The starting design is an antibody Fv modelled against a protein containing a HicB-like antitoxin domain.

Target: MEFTAVYIEVPEGFIAFVEELPGVNTQGETLQEARENLQEATAMVLEANRELAEQSLAGKTVVKEQFVPVP

Starting design: VH: QVQLQQSGAEVKKPGSSVKVSCKASGGSFLMLQISWVRQAPGQGLEWMGGINVFFDTANYAQKFQGRVTITADESTSTAYMELSSLRSEDTAVYYCAQIKSNHFYFEYWGKGTLVTVSS VL: SYVLTQPPSASGTPGQRVAISCSGSNSNIGRYIVHWYQQLPGAAPKLLIYSNNKRASGVPDRFSGSNSGTSASLAISRLQSEDEADYYCAAADVLKYTWVFGGGTKVTVL

A model of the two together, with the target as the first chain:
């Protein structure tokens, strides 16, 4: 699955967000800083979602597989 | 570095409203996310809500929904928190703080604004 | 309505180690990002530990944090008189974009 990062130039820097992940946003004084910050924010949100799902599975017999959605 | 300058102390009567300001300097206001955290005398910290300035979107702790409004004014680089229907238990120091959005913590804090609610 | 519980106080003598617990109202504090703030008397809070165990800039290495998944902890080793302060854990819900603070722990240096 691929995400779409959006960078918006503002005075003194950039606003960054991921179109597919509501609530994931950050900023940076340079484009490179905004990229790095967005990577960190995205990783934290994805890990939080995974952890929440894993906790709901405790004690259950489950089947897991890698899934790549077809557009 | 971002600096946050808060408005001065206020004394209010029960049933009225208070609007506390938080002026930002030392960075781009449009890039800020500002939270409000209060502390009653001798008590702990309590998150009230915050605003993303660029998207002009605010969110609130459930306890304060319906009583708190958080806004931002780009032209003055100032965020505001307005608390309505004041009661004596709303007596507290009100802090504004900038969110480090890629780590989800409060990085820079204002000095606080004491709001006293008394008859 | 997630609640964080800290002991109201902790104490030690200079040079000792003090640990402060932070537990959630359910046993899943591990799903949150935990930060620790220090508040000196009369001052605004200051970030001490972020992302469970990372020290903020300028914080001495005698401060450390951990999150076991069921409990978070702040430890102060080689306790000094200037460490006398209130300490707050905070849980960040990165999905809801909300924060909850613990009730605070007053650390006394004896």
């Amino acid at each position: 699955m691929e995400f779409t990062a959006v960078y918006i130039e503002v005075p003194e820097g950039f606003i960054a967000f991921v179109e597919e992940l509501p609530g994931v946003n950050t900023q940076g004084e340079t484009l490179q800083e905004a990229r790095e910050n967005l990577q960190e924010a995205t990783a934290m949100v994805l890990e939080a979602n995974r952890e929440l799902a894993e906790q709901s599975l405790a004690g259950k017999t489950v089947v897991k597989e890698q899934f790549v959605p077809v557009p | 570095q971002v600096q946050l300058q808060q408005s001065g102390a206020e004394v209010k009567k029960p049933g009225s409203s208070v609007k506390v300001s938080c002026k930002a300097s030392g960075g781009s206001f449009l890039m800020l996310q500002i939270s409000w955290v209060r502390q009653a005398p001798g008590q702990g910290l309590e998150w009230m809500g915050g605003i993303n300035v660029f998207f002009d979107t605010a969110n609130y702790a459930q306890k304060f929904q319906g009583r708190v409004t958080i806004t931002a004014d780009e032209s003055t680089s100032t965020a505001y928190m307005e608390l309505s229907s004041l009661r004596s238990e709303d007596t507290a120091v009100y802090y504004c703080a900038q969110i480090k959005s890629n780590h989800f913590y409060f990085e820079y804090w204002g000095k606080g604004t004491l709001v006293t609610v008394s008859s | 309505s997630y609640v964080l519980t800290q002991p109201p106080s902790a104490s030690g003598t200079p040079g000792q180690r003090v640990a402060i617990s932070c537990s959630g109202s359910n046993s899943n504090i591990g799903r949150y990002i935990v930060h620790w703030y220090q508040q000196l008397p009369g001052a605004a809070p200051k970030l001490l530990i972020y992302s469970n165990n990372k020290r903020a800039s300028g914080v001495p290495d005698r401060f450390s944090g951990s999150n076991s998944g069921t409990s978070a902890s702040l430890a102060i080793s080689r306790l000094q008189s200037e460490d006398e302060a209130d300490y707050y854990c905070a849980a960040a819900d990165v999905l809801k974009y909300t924060w909850v603070f613990g009730g605070g722990t007053k650390v006394t240096v004896l």

H: and L: mark the binder's heavy and light chains, each numbered sequentially rather than by an antibody scheme; unprefixed residues are the target's. CDR-H1 and CDR-H2 lie over the target's strands, CDR-H3 bridges strand and helix, and the light chain follows the helical surface from M44 to Q55. All structures and effects on binding here come from computation, not measurement. Each mutant is compared with the baseline, the best design so far.

## Mutant 1

Do H:S101L and L:G30S weaken binding?

Prediction: No, binding looks unaffected. In CDR-H3, leucine replaces serine's hydrogen bonds to T26 and Q27 with packing, which may compensate. L:S30 only grazes the helix. Neither edit is kept.

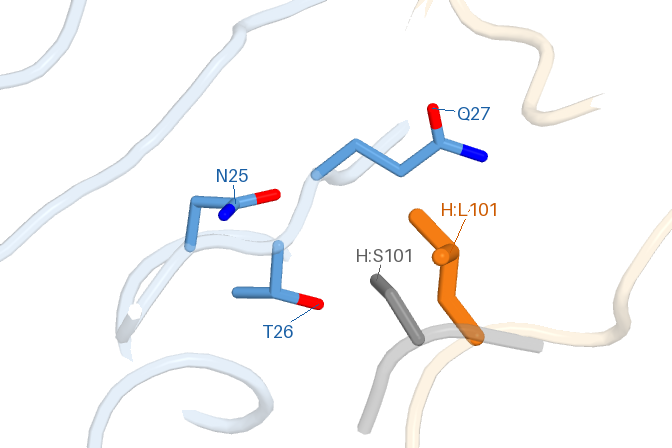
H:S101L beside N25, T26 and Q27, with the old side chain gray, the new one orange and target residues blue. Throughout, dashed lines are the polar contacts of just the one model drawn; the text goes by what most predictions agree on, which may be fewer bonds.

## Mutant 2

Does L:V94L make the binder stick better?

Prediction: No, it makes binding worse. The CDR-L3 valine rests against V45. Leucine may be too long here, though the mutant has no reliable pose to confirm it.

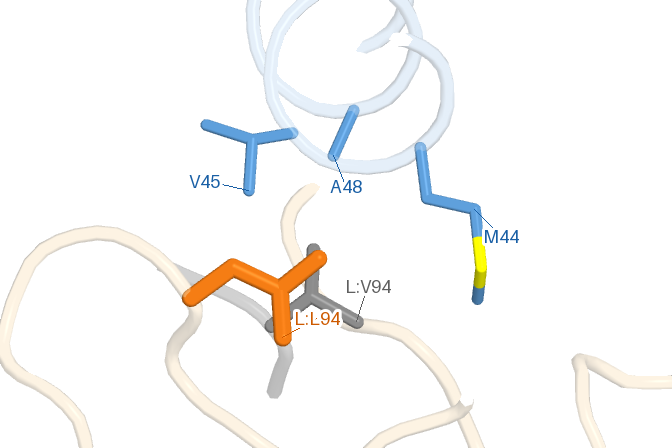
L:V94L beside M44, V45 and A48.

## Mutant 3

Is binding gained or reduced with L:L95K?

Prediction: Reduced. The leucine lies against A48 and N49. Lysine's placement is uncertain, but a charge plausibly suits this largely nonpolar patch poorly.

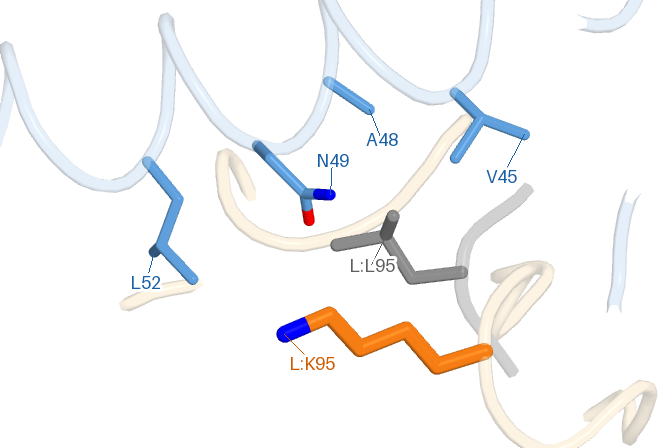
L:L95K beside V45, A48, N49 and L52.

## Mutant 4

Are H:N102Y and H:F104I a gain-of-affinity pair?

Prediction: No, they reduce affinity. The edits remove an asparagine that hydrogen-bonds to N37 and E40 and a ring that covers M44. Either loss could matter, and no dependable pose emerges.

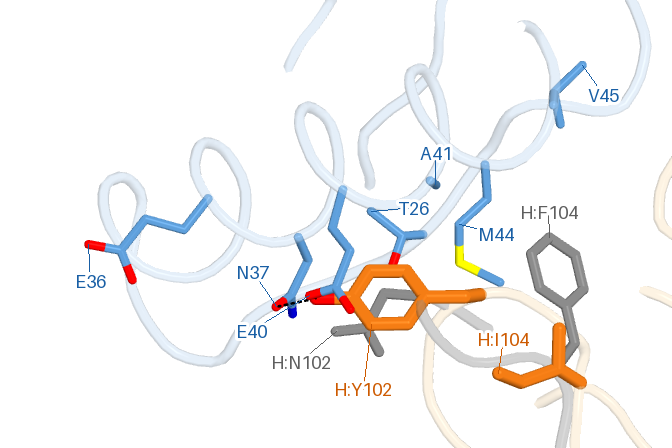
H:N102Y and H:F104I near N37, E40 and M44.

## Mutant 5

Do H:N102K and L:R31H weaken binding?

Prediction: Yes, they do. The asparagine bonded to N37 and E40 goes again, along with the CDR-L1 arginine lying on L52. The mutant cannot be placed confidently, and the two effects cannot be separated.

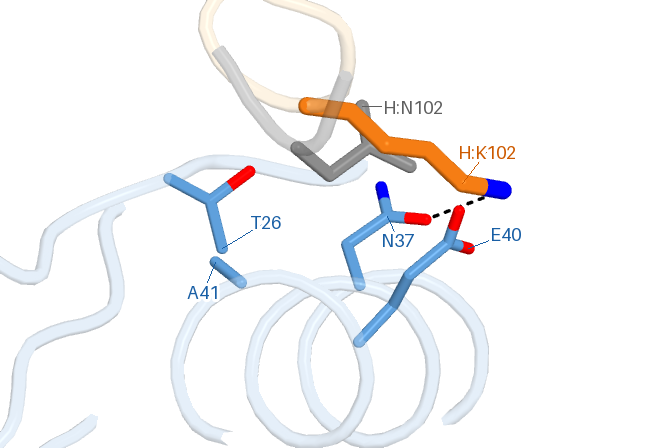
H:N102K beside T26, N37, E40 and A41.

## Mutant 6

Does L:R31Y tighten the binder's hold?

Prediction: Yes, it improves binding. Arginine packs against L52 alone, whereas tyrosine also covers A48, and L:L95 now reaches V45. An uncharged ring probably suits this hydrophobic helix face better. The edit joins the baseline.

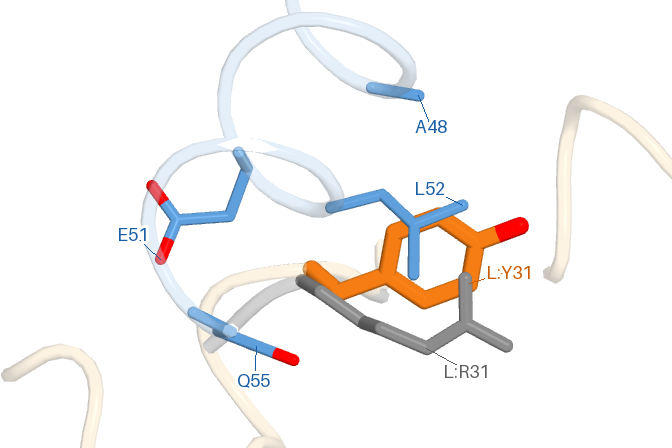
L:R31Y beside A48, E51, L52 and Q55.

## Mutant 7

Is binding gained or reduced with L:V94Y?

Prediction: Greatly reduced. Valine now only brushes M44, V45 and A48, yet tyrosine leaves the complex without a trustworthy pose. As with leucine, the likely problem is limited room.

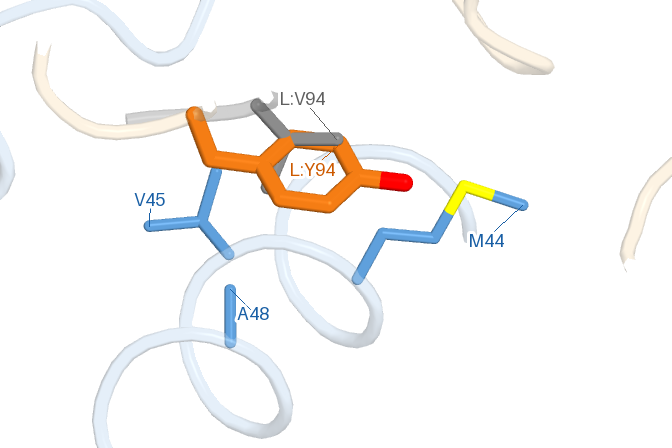
L:V94Y laid onto the earlier design's pose, beside M44, V45 and A48.

## Mutant 8

Do H:S101A and H:H103L raise affinity?

Prediction: No, affinity is about unchanged. Alanine gives up the hydrogen bonds to T26 and Q27 but packs on T26. Leucine leans on E40, which histidine hardly reaches. New packing may offset the lost bonds. Neither edit is kept.

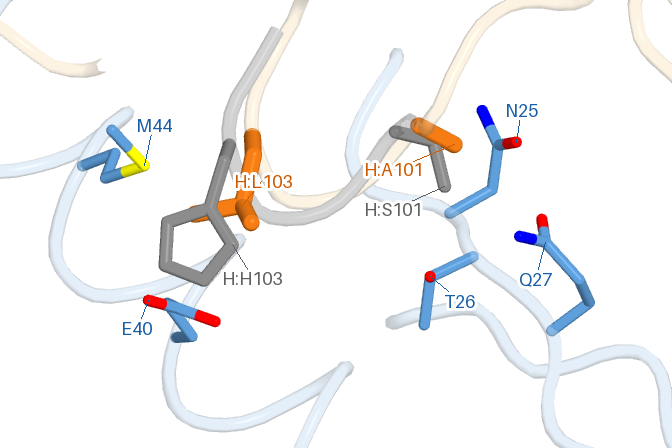
H:S101A and H:H103L near T26, Q27, E40 and M44.

## Mutant 9

Do H:G27R and H:E107D weaken binding?

Prediction: No, they strengthen it. The CDR-H1 arginine brings a positive charge near acidic E12 and E29, though it scarcely touches them. Position H:107 makes no lasting target contact before or after. Charge attraction is plausible, but neither edit is isolated. Both join the baseline.

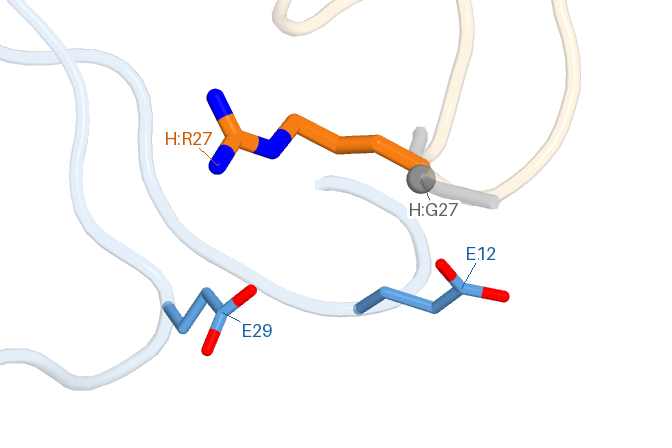
H:G27R beside E12 and E29.

## Mutant 10

Do L:N28S and L:V94Y help the binder stick?

Prediction: No, they make binding far worse. Serine loses asparagine's hydrogen bond to Q55. Tyrosine packs against V45 and A48, but L:Y31 loses A48 and L52, suggesting that the added bulk displaces a useful neighbour.

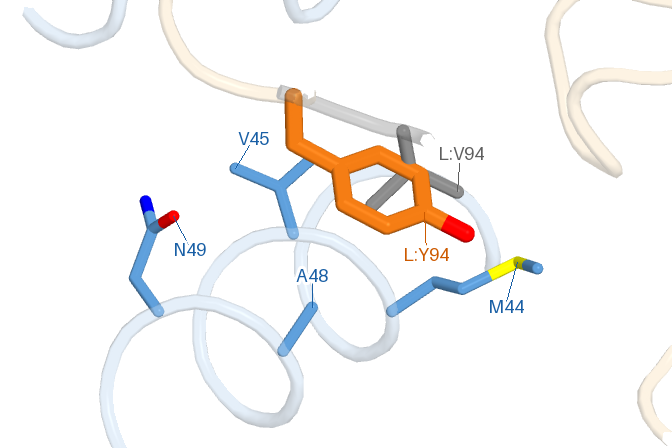
L:V94Y beside M44, V45, A48 and N49.

## Mutant 11

Is binding gained or reduced with H:S101G?

Prediction: Reduced. Serine hydrogen-bonds to T26, Q27 and the N25 backbone; glycine only skims them. Since alanine and leucine are tolerated in paired edits, glycine may suffer from offering no packing in exchange, or from loosening the loop.

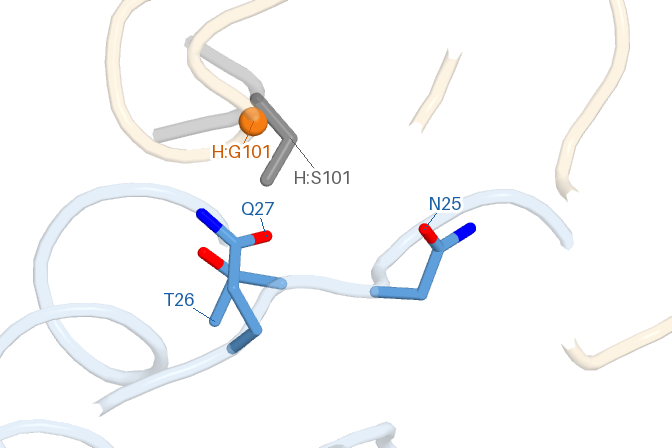
H:S101G beside N25, T26 and Q27.

## Mutant 12

Is L:L95F a gain-of-affinity substitution?

Prediction: No, it sharply reduces affinity. Phenylalanine meets V45, A48 and N49 just as leucine does, while H:F55 loses its packing on N25. These contacts do not explain so large a drop; the rigid ring may fit poorly.

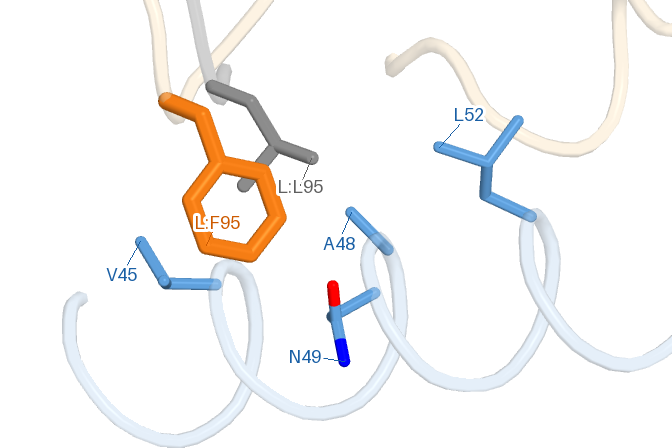
L:L95F beside V45, A48, N49 and L52.

## Mutant 13

Do H:S28G and L:L95F weaken binding?

Prediction: Yes, severely. Glycine loses the hydrogen bonds to E12 and the P11 backbone, and both L:F95 and L:Y31 come away from A48. L:L95F alone already causes a large predicted loss, so glycine's share is unclear.

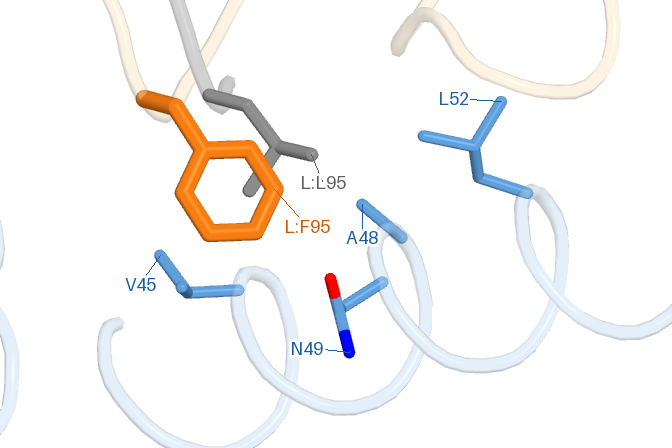
L:L95F beside V45, A48, N49 and L52.

## Mutant 14

Do H:F104Y and L:Y31R improve the binder's grip?

Prediction: No, they make binding worse. H:Y104 keeps the contact with M44, but the restored arginine abandons A48 and L52 and merely grazes E51 and Q55. This agrees with mutant 6, although the added hydroxyl at H:104 could also contribute.

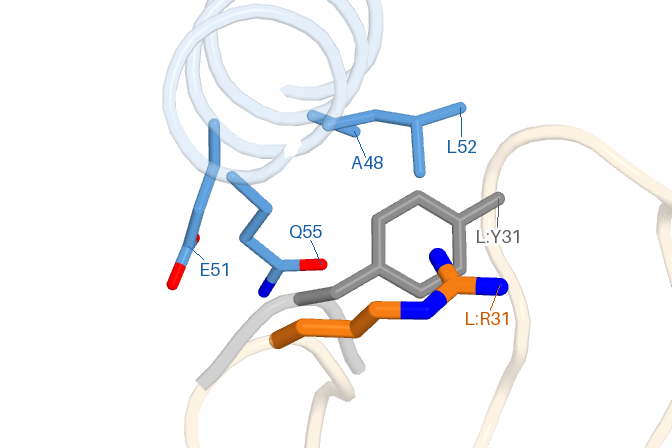
L:Y31R beside A48, E51, L52 and Q55.

## Mutant 15

Is binding gained or reduced with H:M31L and L:I33V?

Prediction: Gained. Leucine keeps V10, G13 and Q27 while releasing G28 and E29, and valine still meets M44. Nearby, H:L30 now packs on V10 and H:H103 hydrogen-bonds to E40. The more compact side chains may let the loops settle better, though neither is tested alone. Both join the baseline.

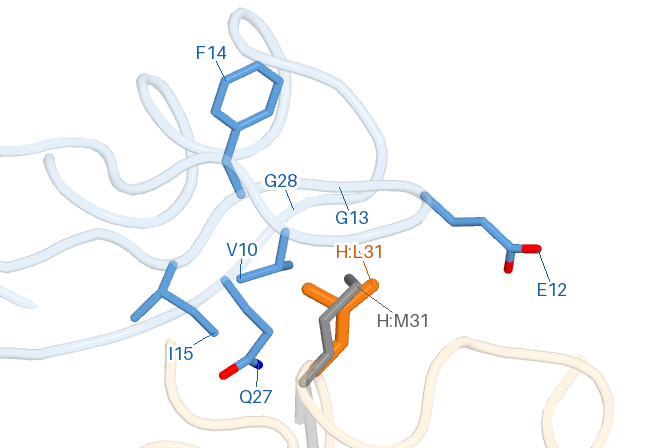
H:M31L near V10, G13, Q27 and G28.

## Mutant 16

Do H:Q33R and H:S101G raise affinity?

Prediction: No, they reduce it. Arginine keeps glutamine's hydrogen bond to N25 and adds one to its backbone. However, CDR-H3 loses its bonds from H:S101 to T26 and Q27, H:N102 to N37, and H:H103 to E40. Glycine is unfavorable alone, so arginine's effect remains unresolved.

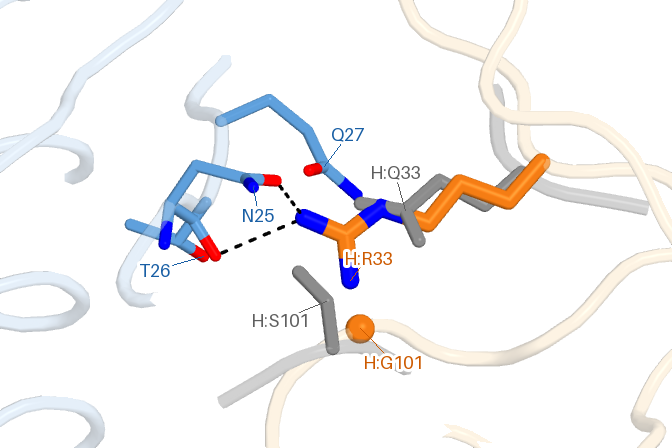
H:Q33R and H:S101G beside N25, T26 and Q27.

## Mutant 17

Do H:S101E and L:N28L weaken binding?

Prediction: Yes, greatly. The new side chains pack on T26 and Q55 respectively, but the hydrogen bonds at both positions vanish, as does that from H:H103 to E40. Glutamate's charge may be unwelcome on this acidic target, or the Q55 bond may be the main loss.

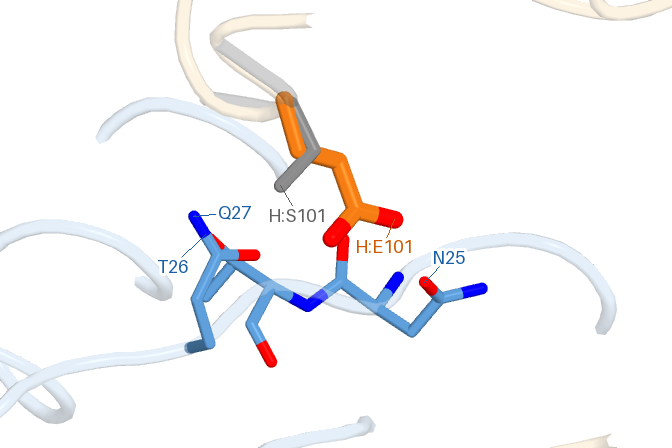
H:S101E beside N25, T26 and Q27.

## Mutant 18

Do H:R27G and H:L31M make the binder stick better?

Prediction: No, they make binding worse. Glycine removes the salt bridge that H:R27 now forms with E29. Methionine reaches further than leucine, adding I15 and G28, but H:H103 loses its bond to E40. The result supports keeping H:R27 and H:L31 together without showing which matters more.

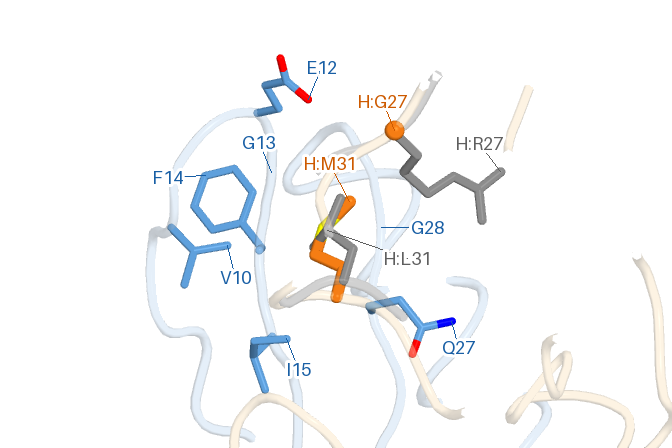
H:L31M and H:R27G near V10, E12, G13, I15, Q27 and G28.

## The resulting design

The best design is mutant 15, which carries H:G27R, H:M31L, H:E107D, L:R31Y and L:I33V. Its predicted binding is far better than the starting design's, and its interface is modelled with moderate confidence.

Final design: VH: QVQLQQSGAEVKKPGSSVKVSCKASGRSFLLLQISWVRQAPGQGLEWMGGINVFFDTANYAQKFQGRVTITADESTSTAYMELSSLRSEDTAVYYCAQIKSNHFYFDYWGKGTLVTVSS VL: SYVLTQPPSASGTPGQRVAISCSGSNSNIGYYVVHWYQQLPGAAPKLLIYSNNKRASGVPDRFSGSNSGTSASLAISRLQSEDEADYYCAAADVLKYTWVFGGGTKVTVL

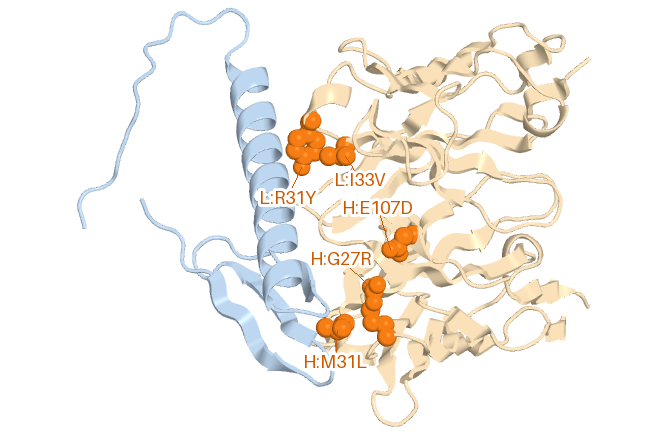
The whole final complex, with the target pale blue, the binder pale orange and side chains that differ from the start as orange spheres.

## What this target wants

Along the helix, the predictions favor hydrophobic side chains of the appropriate size: tyrosine at L:31 over A48 and L52, valine at L:94 against V45, and leucine at L:95 across V45, A48 and N49. H:F104 and L:V33 cover M44.

Over the strands, the favored design sets H:L30, H:L31, H:F54 and H:F55 on the patch around I8, V10 and I15, with a positive H:R27 beside E29. Of these, H:L30 and the phenylalanines are never varied.

Polar partners complete the modelled interface: H:Q33 and H:N52 for N25, H:S101 for T26 and Q27, H:N102 and H:H103 for the N37 and E40 region, and L:N28 for Q55. Every mutant replacing H:N102 or L:N28 fares worse, though always alongside another edit. H:101 appears to accept alanine or leucine as well as serine.

The predictions argue most clearly against larger residues at L:94, lysine or phenylalanine at L:95, and glycine at H:101.